User: The target is a LysR family transcriptional regulator from Weissella, possibly just one domain of it.

Target sequence: MNLKDLTYFAALAEQKQFTAVSEQFGVTQPTISYALKRLEEEFESALIVRDTTKKSVVLTKTGQLVYELAVKIRREIAFTKEEVALQSIEKLRFGLPPIIGMYYFRDLLKKIGRVRTIALFGDG

Starting antibody Fv, numbered sequentially along each chain: VH: EVKLVESGGGLVKPGGSLKLSCAASGFTSKNYWMSWVRQTADKRLEWVASIFGEVIKEYSGSVKGRFTISRDIARNILYLQMSSLRSEDTAMYYCARERRGDFAFDYWGQGTLVTVSA VL: DVVVTQTPLSLPVSLGDQASISCRSSQSLQLDEDEYILEWYLQKPGQSPKLLIYKASNRFSGVPDRFSGSGSGTDFTLKISRVEAEDLGVYYCFQNFYLPGTFGGGTKLEIK

This is the structural model for those sequences.
Amino acid sequence: MNLKDLTYFAALAEQKQFTAVSEQFGVTQPTISYALKRLEEEFESALIVRDTTKKSVVLTKTGQLVYELAVKIRREIAFTKEEVALQSIEKLRFGLPPIIGMYYFRDLLKKIGRVRTIALFGDG
Amino acid sequence: EVKLVESGGGLVKPGGSLKLSCAASGFTSKNYWMSWVRQTADKRLEWVASIFGEVIKEYSGSVKGRFTISRDIARNILYLQMSSLRSEDTAMYYCARERRGDFAFDYWGQGTLVTVSA
Amino acid sequence: DVVVTQTPLSLPVSLGDQASISCRSSQSLQLDEDEYILEWYLQKPGQSPKLLIYKASNRFSGVPDRFSGSGSGTDFTLKISRVEAEDLGVYYCFQNFYLPGTFGGGTKLEIK
């Protein structure tokens, strides 16, 4: 199991069609099927329903749990990338355009749980 | 020691049925994809069907609707129920285990011969 | 279905010769930048097939280092650097990247 497998599976759960996922990532349809096969082996359970209706993907109970895991991981990665970018902005804060200050200020407001004024997000 | 032993082959008339068995030992087969692969007299190999757990099943187009793969997890036995048999189904039938992670066929049984003849 | 085509169909050799077998796929077997889903099997006379190579280039456990697999995309090669008597039999390539999995037609390695 690797991160690409989880990423492809999350997209499959959302798009419900193998072809849509292969187009989204610019990979072949068997790449998506291979990822699913590895995940089903890892979790020792079917992740999708394999009935006679092949147009739409339906998750099993295990599939829903794996989807929730994949979404959680995707969210954590996105958040960490944002934090890394803001560290670079902190090093350049003096003399910077207002838009960069807005990103730093937004993150600070998130930490203290308050949004005091929208004017700080205005025309910078 | 990983071991796979097929049985249930024989002579059958067209339109008939057979059920093949594969007794697995030395590993817990529910943790692996298990497959049937057949070899015709001209030595060509053809993948037939694969199963993981009890419900994830795949079939070749040549057998879909006529063959059913199944397993008894408690007994560590793989099955192939063959129905509406045709002369082109005549082959040596092998049971094979797929490696975890890359699905290569790492262990094969000795095979059981199925002959479909009028 | 993806067709995999082996050449040659028969390969007569003397012991100690190098042997080379080609497998060409009708579709790319690339999973990832450096991963290709292609396998090689050997069936010795009177035996079932045995795994030699997986993911195009990885030797299975117990396979001598005189066997090597290479290739990418659609074109793959199995080489035997010094053929021994125990290497005789029929070699098959197999793709299981596309459903259905498909075998090549086989290459019979035999003594001149």

Advisor: All structures and binding effects here are model predictions, with no assay behind them.

User: What does H:F103Y do?

Advisor: It is predicted to destabilize the complex greatly. H:Phe103, in CDR-H3, nestles against target Tyr34, Lys37, Arg38 and Glu41, whereas the tyrosine design has no reliable binding pose. Tyrosine adds only a hydroxyl, so this spot may lack the room or the hydrogen-bond partner for one.

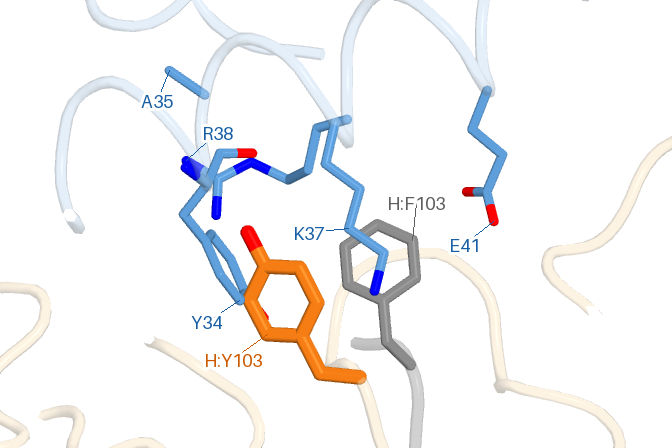
H:F103Y overlaid on the baseline pose near target Tyr34, Lys37, Arg38 and Glu41, with the old side chain gray, the new one orange and target residues blue. Here and below, any dashes link polar atoms that lie close in one sampled model; some don't hold up in repeat predictions, and the text doesn't count them.

User: How about H:I56V with H:D102W?

Advisor: The pair ranks far worse. H:Ile56 in CDR-H2 rests on target Glu40 and Ala46, and H:Asp102 in CDR-H3 grazes Tyr34. After the substitutions, the model cannot place the antibody with confidence. Valine may reach less far or tryptophan may crowd the loop, but their effects cannot be separated.

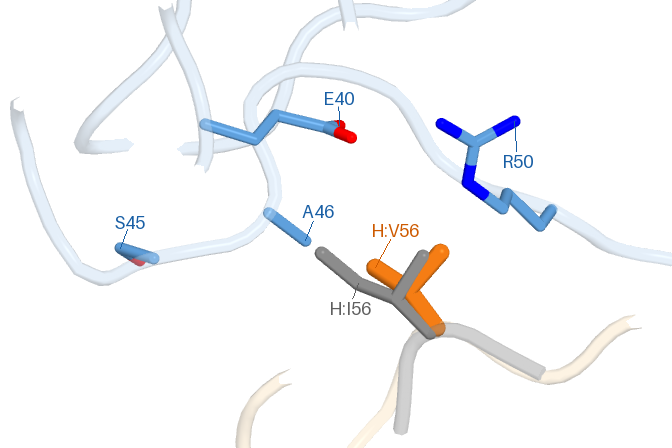
H:I56V overlaid on the baseline pose, with target Glu40, Ser45, Ala46 and Arg50.

User: And H:N31K?

Advisor: It comes out ahead in the prediction and becomes the baseline. This CDR-H1 position only brushes target Glu41 and Glu44, whether it holds asparagine or lysine. No salt bridge appears, so any benefit may come from longer-range attraction between lysine and those acidic residues.

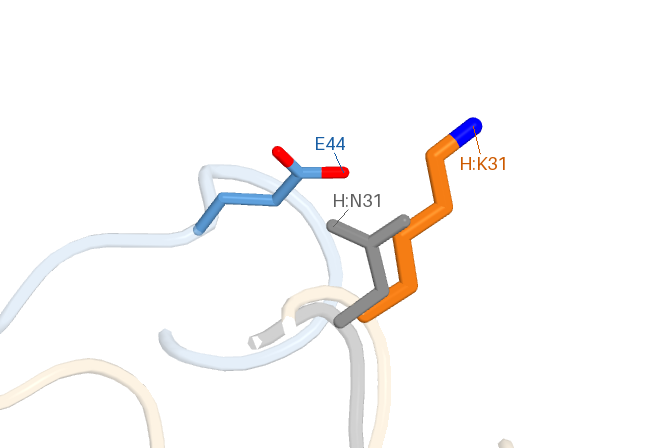
H:N31K beside target Glu44.

User: What happens with H:D102T?

Advisor: The predicted effect is strongly negative. In the new baseline, H:Asp102 makes a backbone hydrogen bond to target Tyr34; with threonine, no dependable pose emerges. Threonine has the same backbone atoms, so its branched side chain, or the loss of aspartate, may alter the loop's shape.

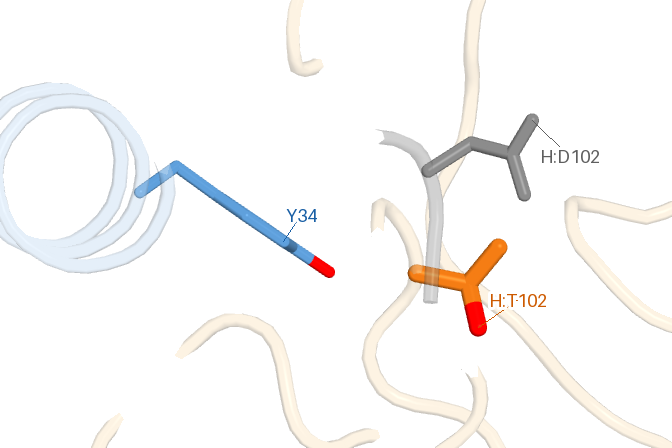
H:D102T beside target Tyr34.

User: What about L:Y98H?

Advisor: It ranks worse, so the baseline stays. Tyrosine and histidine at this CDR-L3 position both lie against target Pro30. Aromatic rings pack well on proline, and the smaller, more polar histidine may do so less well, though the contacts show no clear difference.

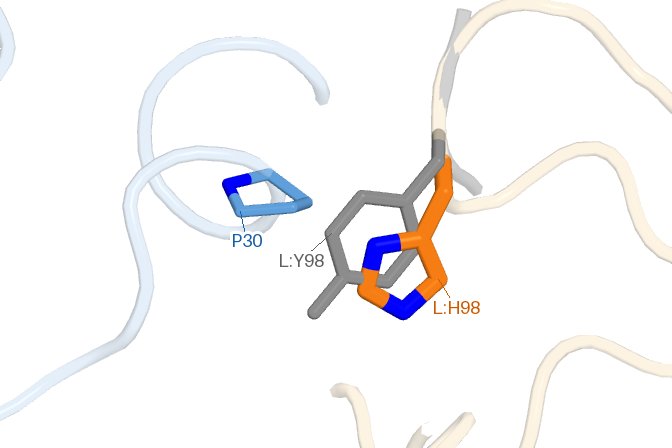
L:Y98H beside target Pro30.

User: How do H:F103T and L:D32W fare together?

Advisor: They come out far behind in the prediction, with no credible pose. Threonine is too small to cover what H:Phe103 covers, and tryptophan cannot reproduce the salt bridge from L:Asp32, in CDR-L1, to target Lys4. Either loss could be responsible.

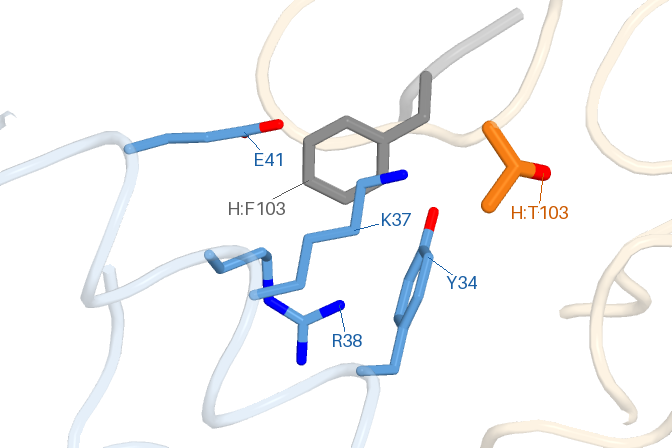
H:F103T among target Tyr34, Lys37, Arg38 and Glu41.

User: And H:F52L with L:I37N?

Advisor: This design is predicted to destabilize the complex severely. H:Phe52 in CDR-H2 lies across target Glu40, Glu41 and Glu44, while L:Ile37 in CDR-L1 touches Tyr34. Swapping a flat ring for leucine and a nonpolar side chain for asparagine could loosen both patches, but the resulting pose is too uncertain to tell.

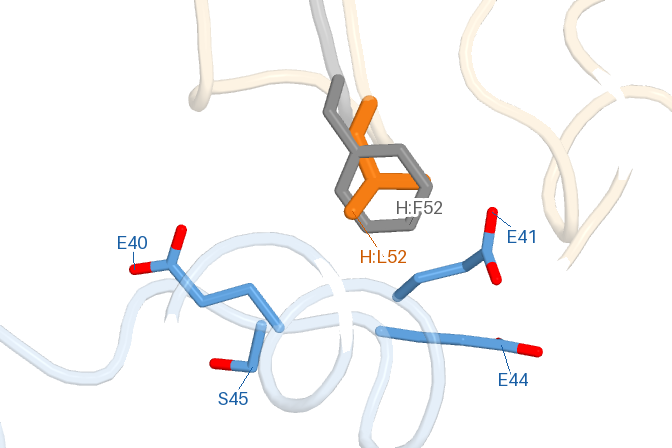
H:F52L with target Glu40, Glu41, Glu44 and Ser45.

User: What comes of H:K31N plus H:W33Q?

Advisor: It ranks much worse and has no trustworthy pose. H:Trp33 in CDR-H1 presses against target Lys37, and glutamine offers no comparable ring face for the lysine's chain. The starting design has a pose with H:Asn31, which suggests that losing tryptophan is the bigger problem.

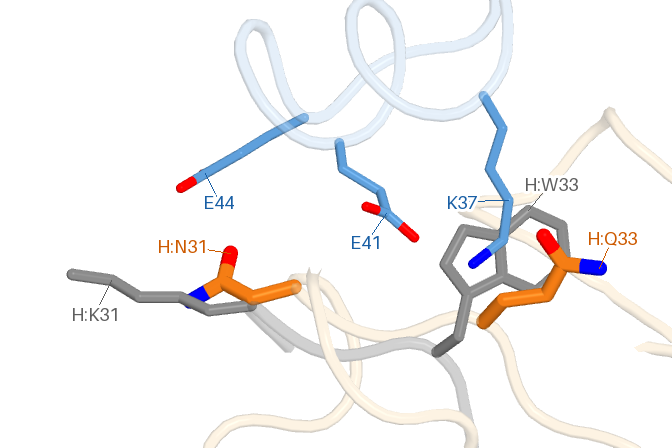
H:W33Q and H:K31N with target Lys37, Glu41 and Glu44.

User: How does H:I56V do with H:D102G?

Advisor: The predicted effect is heavily negative, and the antibody's placement becomes uncertain. Valine shortens the side chain touching target Glu40 and Ala46, while glycine may make the backbone that bonds to Tyr34 too flexible. Both designs containing H:Val56 also change H:Asp102, so valine's own effect is unknown.

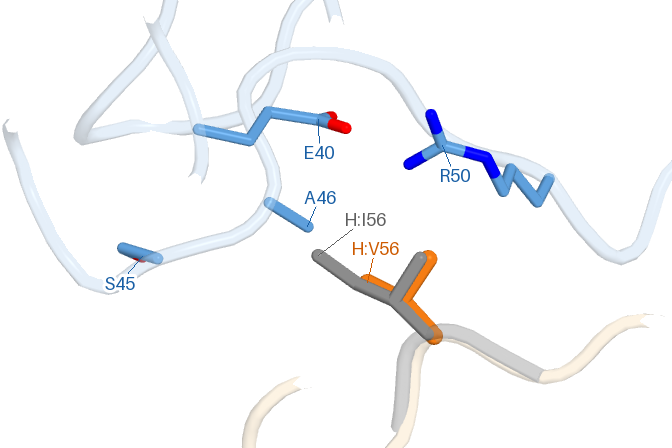
H:I56V superimposed on the baseline pose near target Glu40, Ser45, Ala46 and Arg50.

User: What about H:F103Y with L:Y98K?

Advisor: The combination comes out well behind in the prediction, without a convincing pose. Lysine removes the ring that meets target Pro30, but H:F103Y alone already unsettles the starting design, so little can be concluded about the lysine.

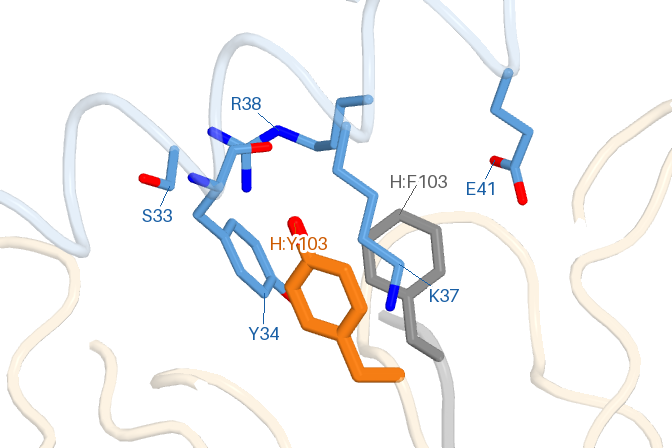
H:F103Y overlaid on the baseline pose, with target Ser33, Tyr34, Lys37, Arg38 and Glu41.

User: And H:F52Y with H:F103Y?

Advisor: This ranks far worse, again with no reliable pose. Both phenylalanines contact target Glu41 in the baseline, and each gains a hydroxyl. H:F103Y could account for the whole result, leaving open whether H:Tyr52 is tolerated.

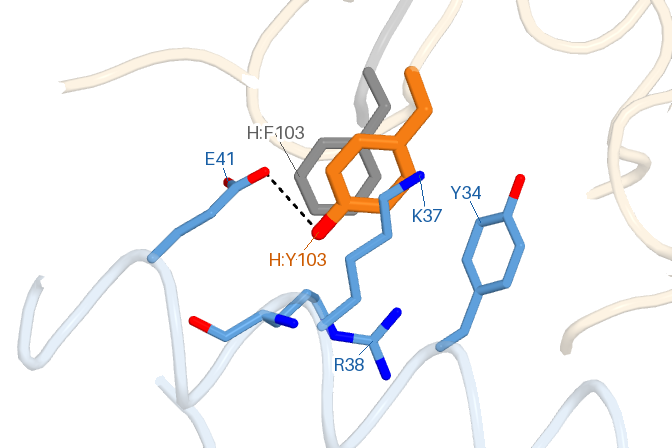
H:F103Y among target Tyr34, Lys37, Arg38 and Glu41.

User: What do H:F52L and L:D32G do?

Advisor: They are predicted to destabilize the complex sharply, and the model finds no secure placement. The design gives up both the ring against target Glu40, Glu41 and Glu44 and the charge paired with Lys4. Neither substitution appears alone, so the cost cannot be divided between them.

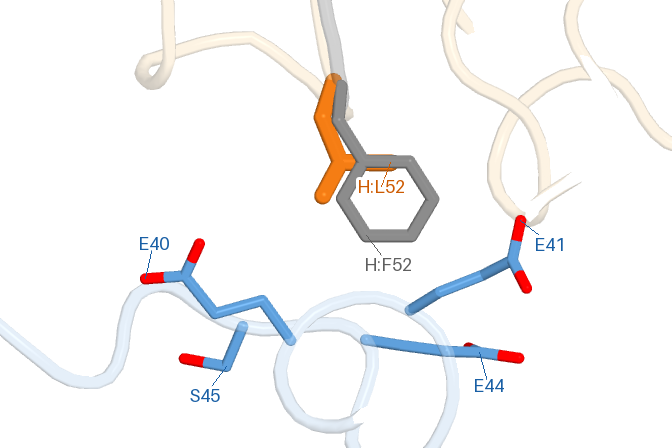
H:F52L superimposed on the baseline pose near target Glu40, Glu41, Glu44 and Ser45.

User: How about H:D102Y with L:L31Y?

Advisor: The design comes out behind in the prediction. In CDR-L1, L:Tyr31 keeps leucine's contacts with target Thr31 and Tyr34, adds packing against Arg38, and hydrogen-bonds to Asp5 and Arg38. L:Glu35 also gains a salt bridge to Arg38. However, H:Tyr102 loses the backbone hydrogen bond to Tyr34 and only skims that residue. That loss may outweigh the gains; extra contacts do not guarantee a better prediction.

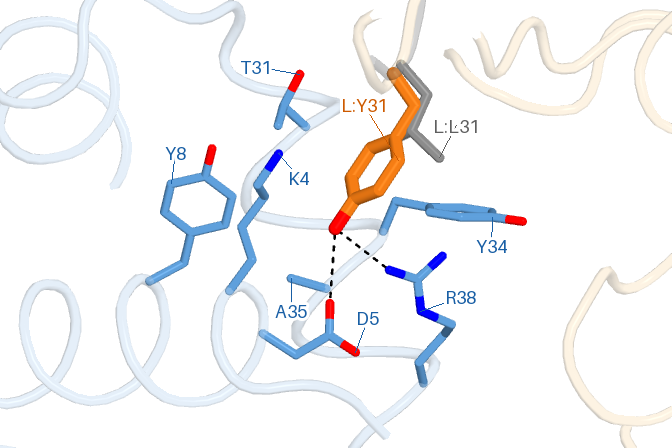
L:L31Y with target Lys4, Asp5, Tyr8, Thr31, Tyr34, Ala35 and Arg38.

User: What happens with H:G53N and L:Y98H?

Advisor: The predicted effect is positive, and both substitutions enter the baseline. H:Gly53 in CDR-H2 has no lasting target contact, whereas asparagine lightly touches target Glu44 and Ser45. L:His98 still rests on Pro30. Since L:Y98H alone ranks worse against the same baseline, H:G53N appears to make the difference. Its faint contacts explain little, though replacing glycine might steady the loop.

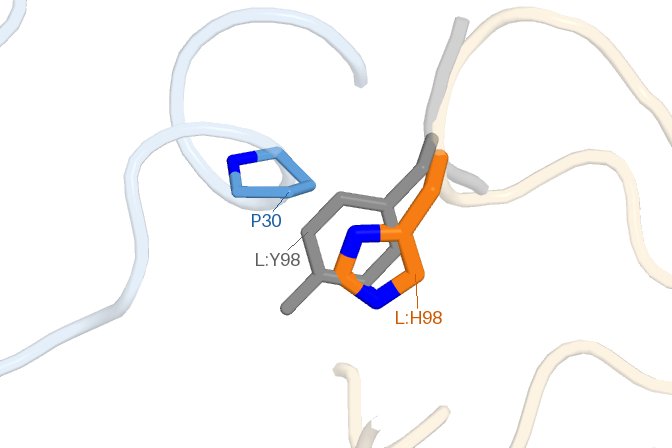
L:Y98H next to target Pro30.

User: And H:V55E with L:L99K?

Advisor: The pair is predicted to stabilize the complex and becomes the baseline. Neither original residue contacts the target consistently. H:Glu55 in CDR-H2 now packs against target Ala46 and hydrogen-bonds to its backbone. L:Lys99 in CDR-L3 sits near target Lys37, a potentially repulsive pairing. The glutamate is the more plausible contributor, but no design separates the two.

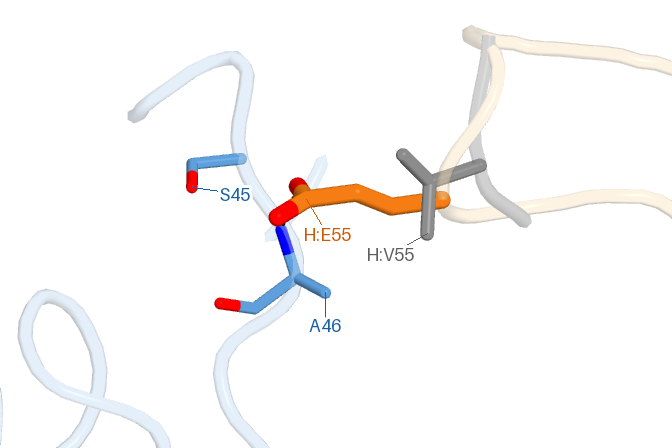
H:V55E with target Ser45 and Ala46.

User: Which design is best overall?

Advisor: The one carrying H:N31K, H:G53N, H:V55E, L:Y98H and L:L99K. It ranks far better than the start, and its interface is predicted with confidence.

Its sequence is: VH: EVKLVESGGGLVKPGGSLKLSCAASGFTSKKYWMSWVRQTADKRLEWVASIFNEEIKEYSGSVKGRFTISRDIARNILYLQMSSLRSEDTAMYYCARERRGDFAFDYWGQGTLVTVSA VL: DVVVTQTPLSLPVSLGDQASISCRSSQSLQLDEDEYILEWYLQKPGQSPKLLIYKASNRFSGVPDRFSGSGSGTDFTLKISRVEAEDLGVYYCFQNFHKPGTFGGGTKLEIK

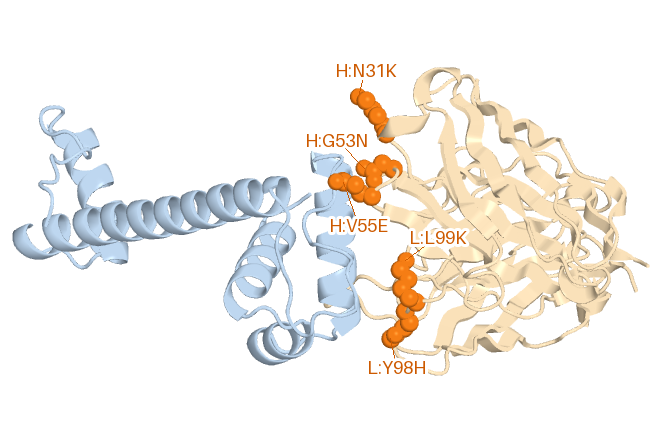
The final complex, with the target pale blue, the antibody pale orange and side chains that differ from the start as orange spheres.

User: What does this target want from a binder?

Advisor: The predictions favor keeping the aromatic and nonpolar contacts along the target's helix. H:Phe103 is central, meeting Tyr34, Lys37, Arg38 and Glu41. H:Trp33 covers Lys37, H:Phe52 meets Glu41 and Glu44, and H:Ile56 touches Glu40 and Ala46. L:Leu31, L:Ile37 and L:Phe97 gather around Tyr34, with a ring at L:98 against Pro30.

The best design also keeps salt bridges from H:Glu98 to Lys37 and L:Asp32 to Lys4, plus backbone hydrogen bonds from H:Gly101 to Glu41 and H:Asp102 to Tyr34. Several of these positions are never varied, or only in pairs, so their individual importance is uncertain.

The predicted gains come at the margins: lysine at H:31 near the target's glutamates, asparagine at H:53, and probably glutamate at H:55 reaching the backbone of Ala46. L:His98 and L:Lys99 are carried along without evidence that they help individually. The predictions argue against replacing H:Phe103, even with tyrosine, or H:Asp102, and against paired substitutions that strip away established packing or salt bridges.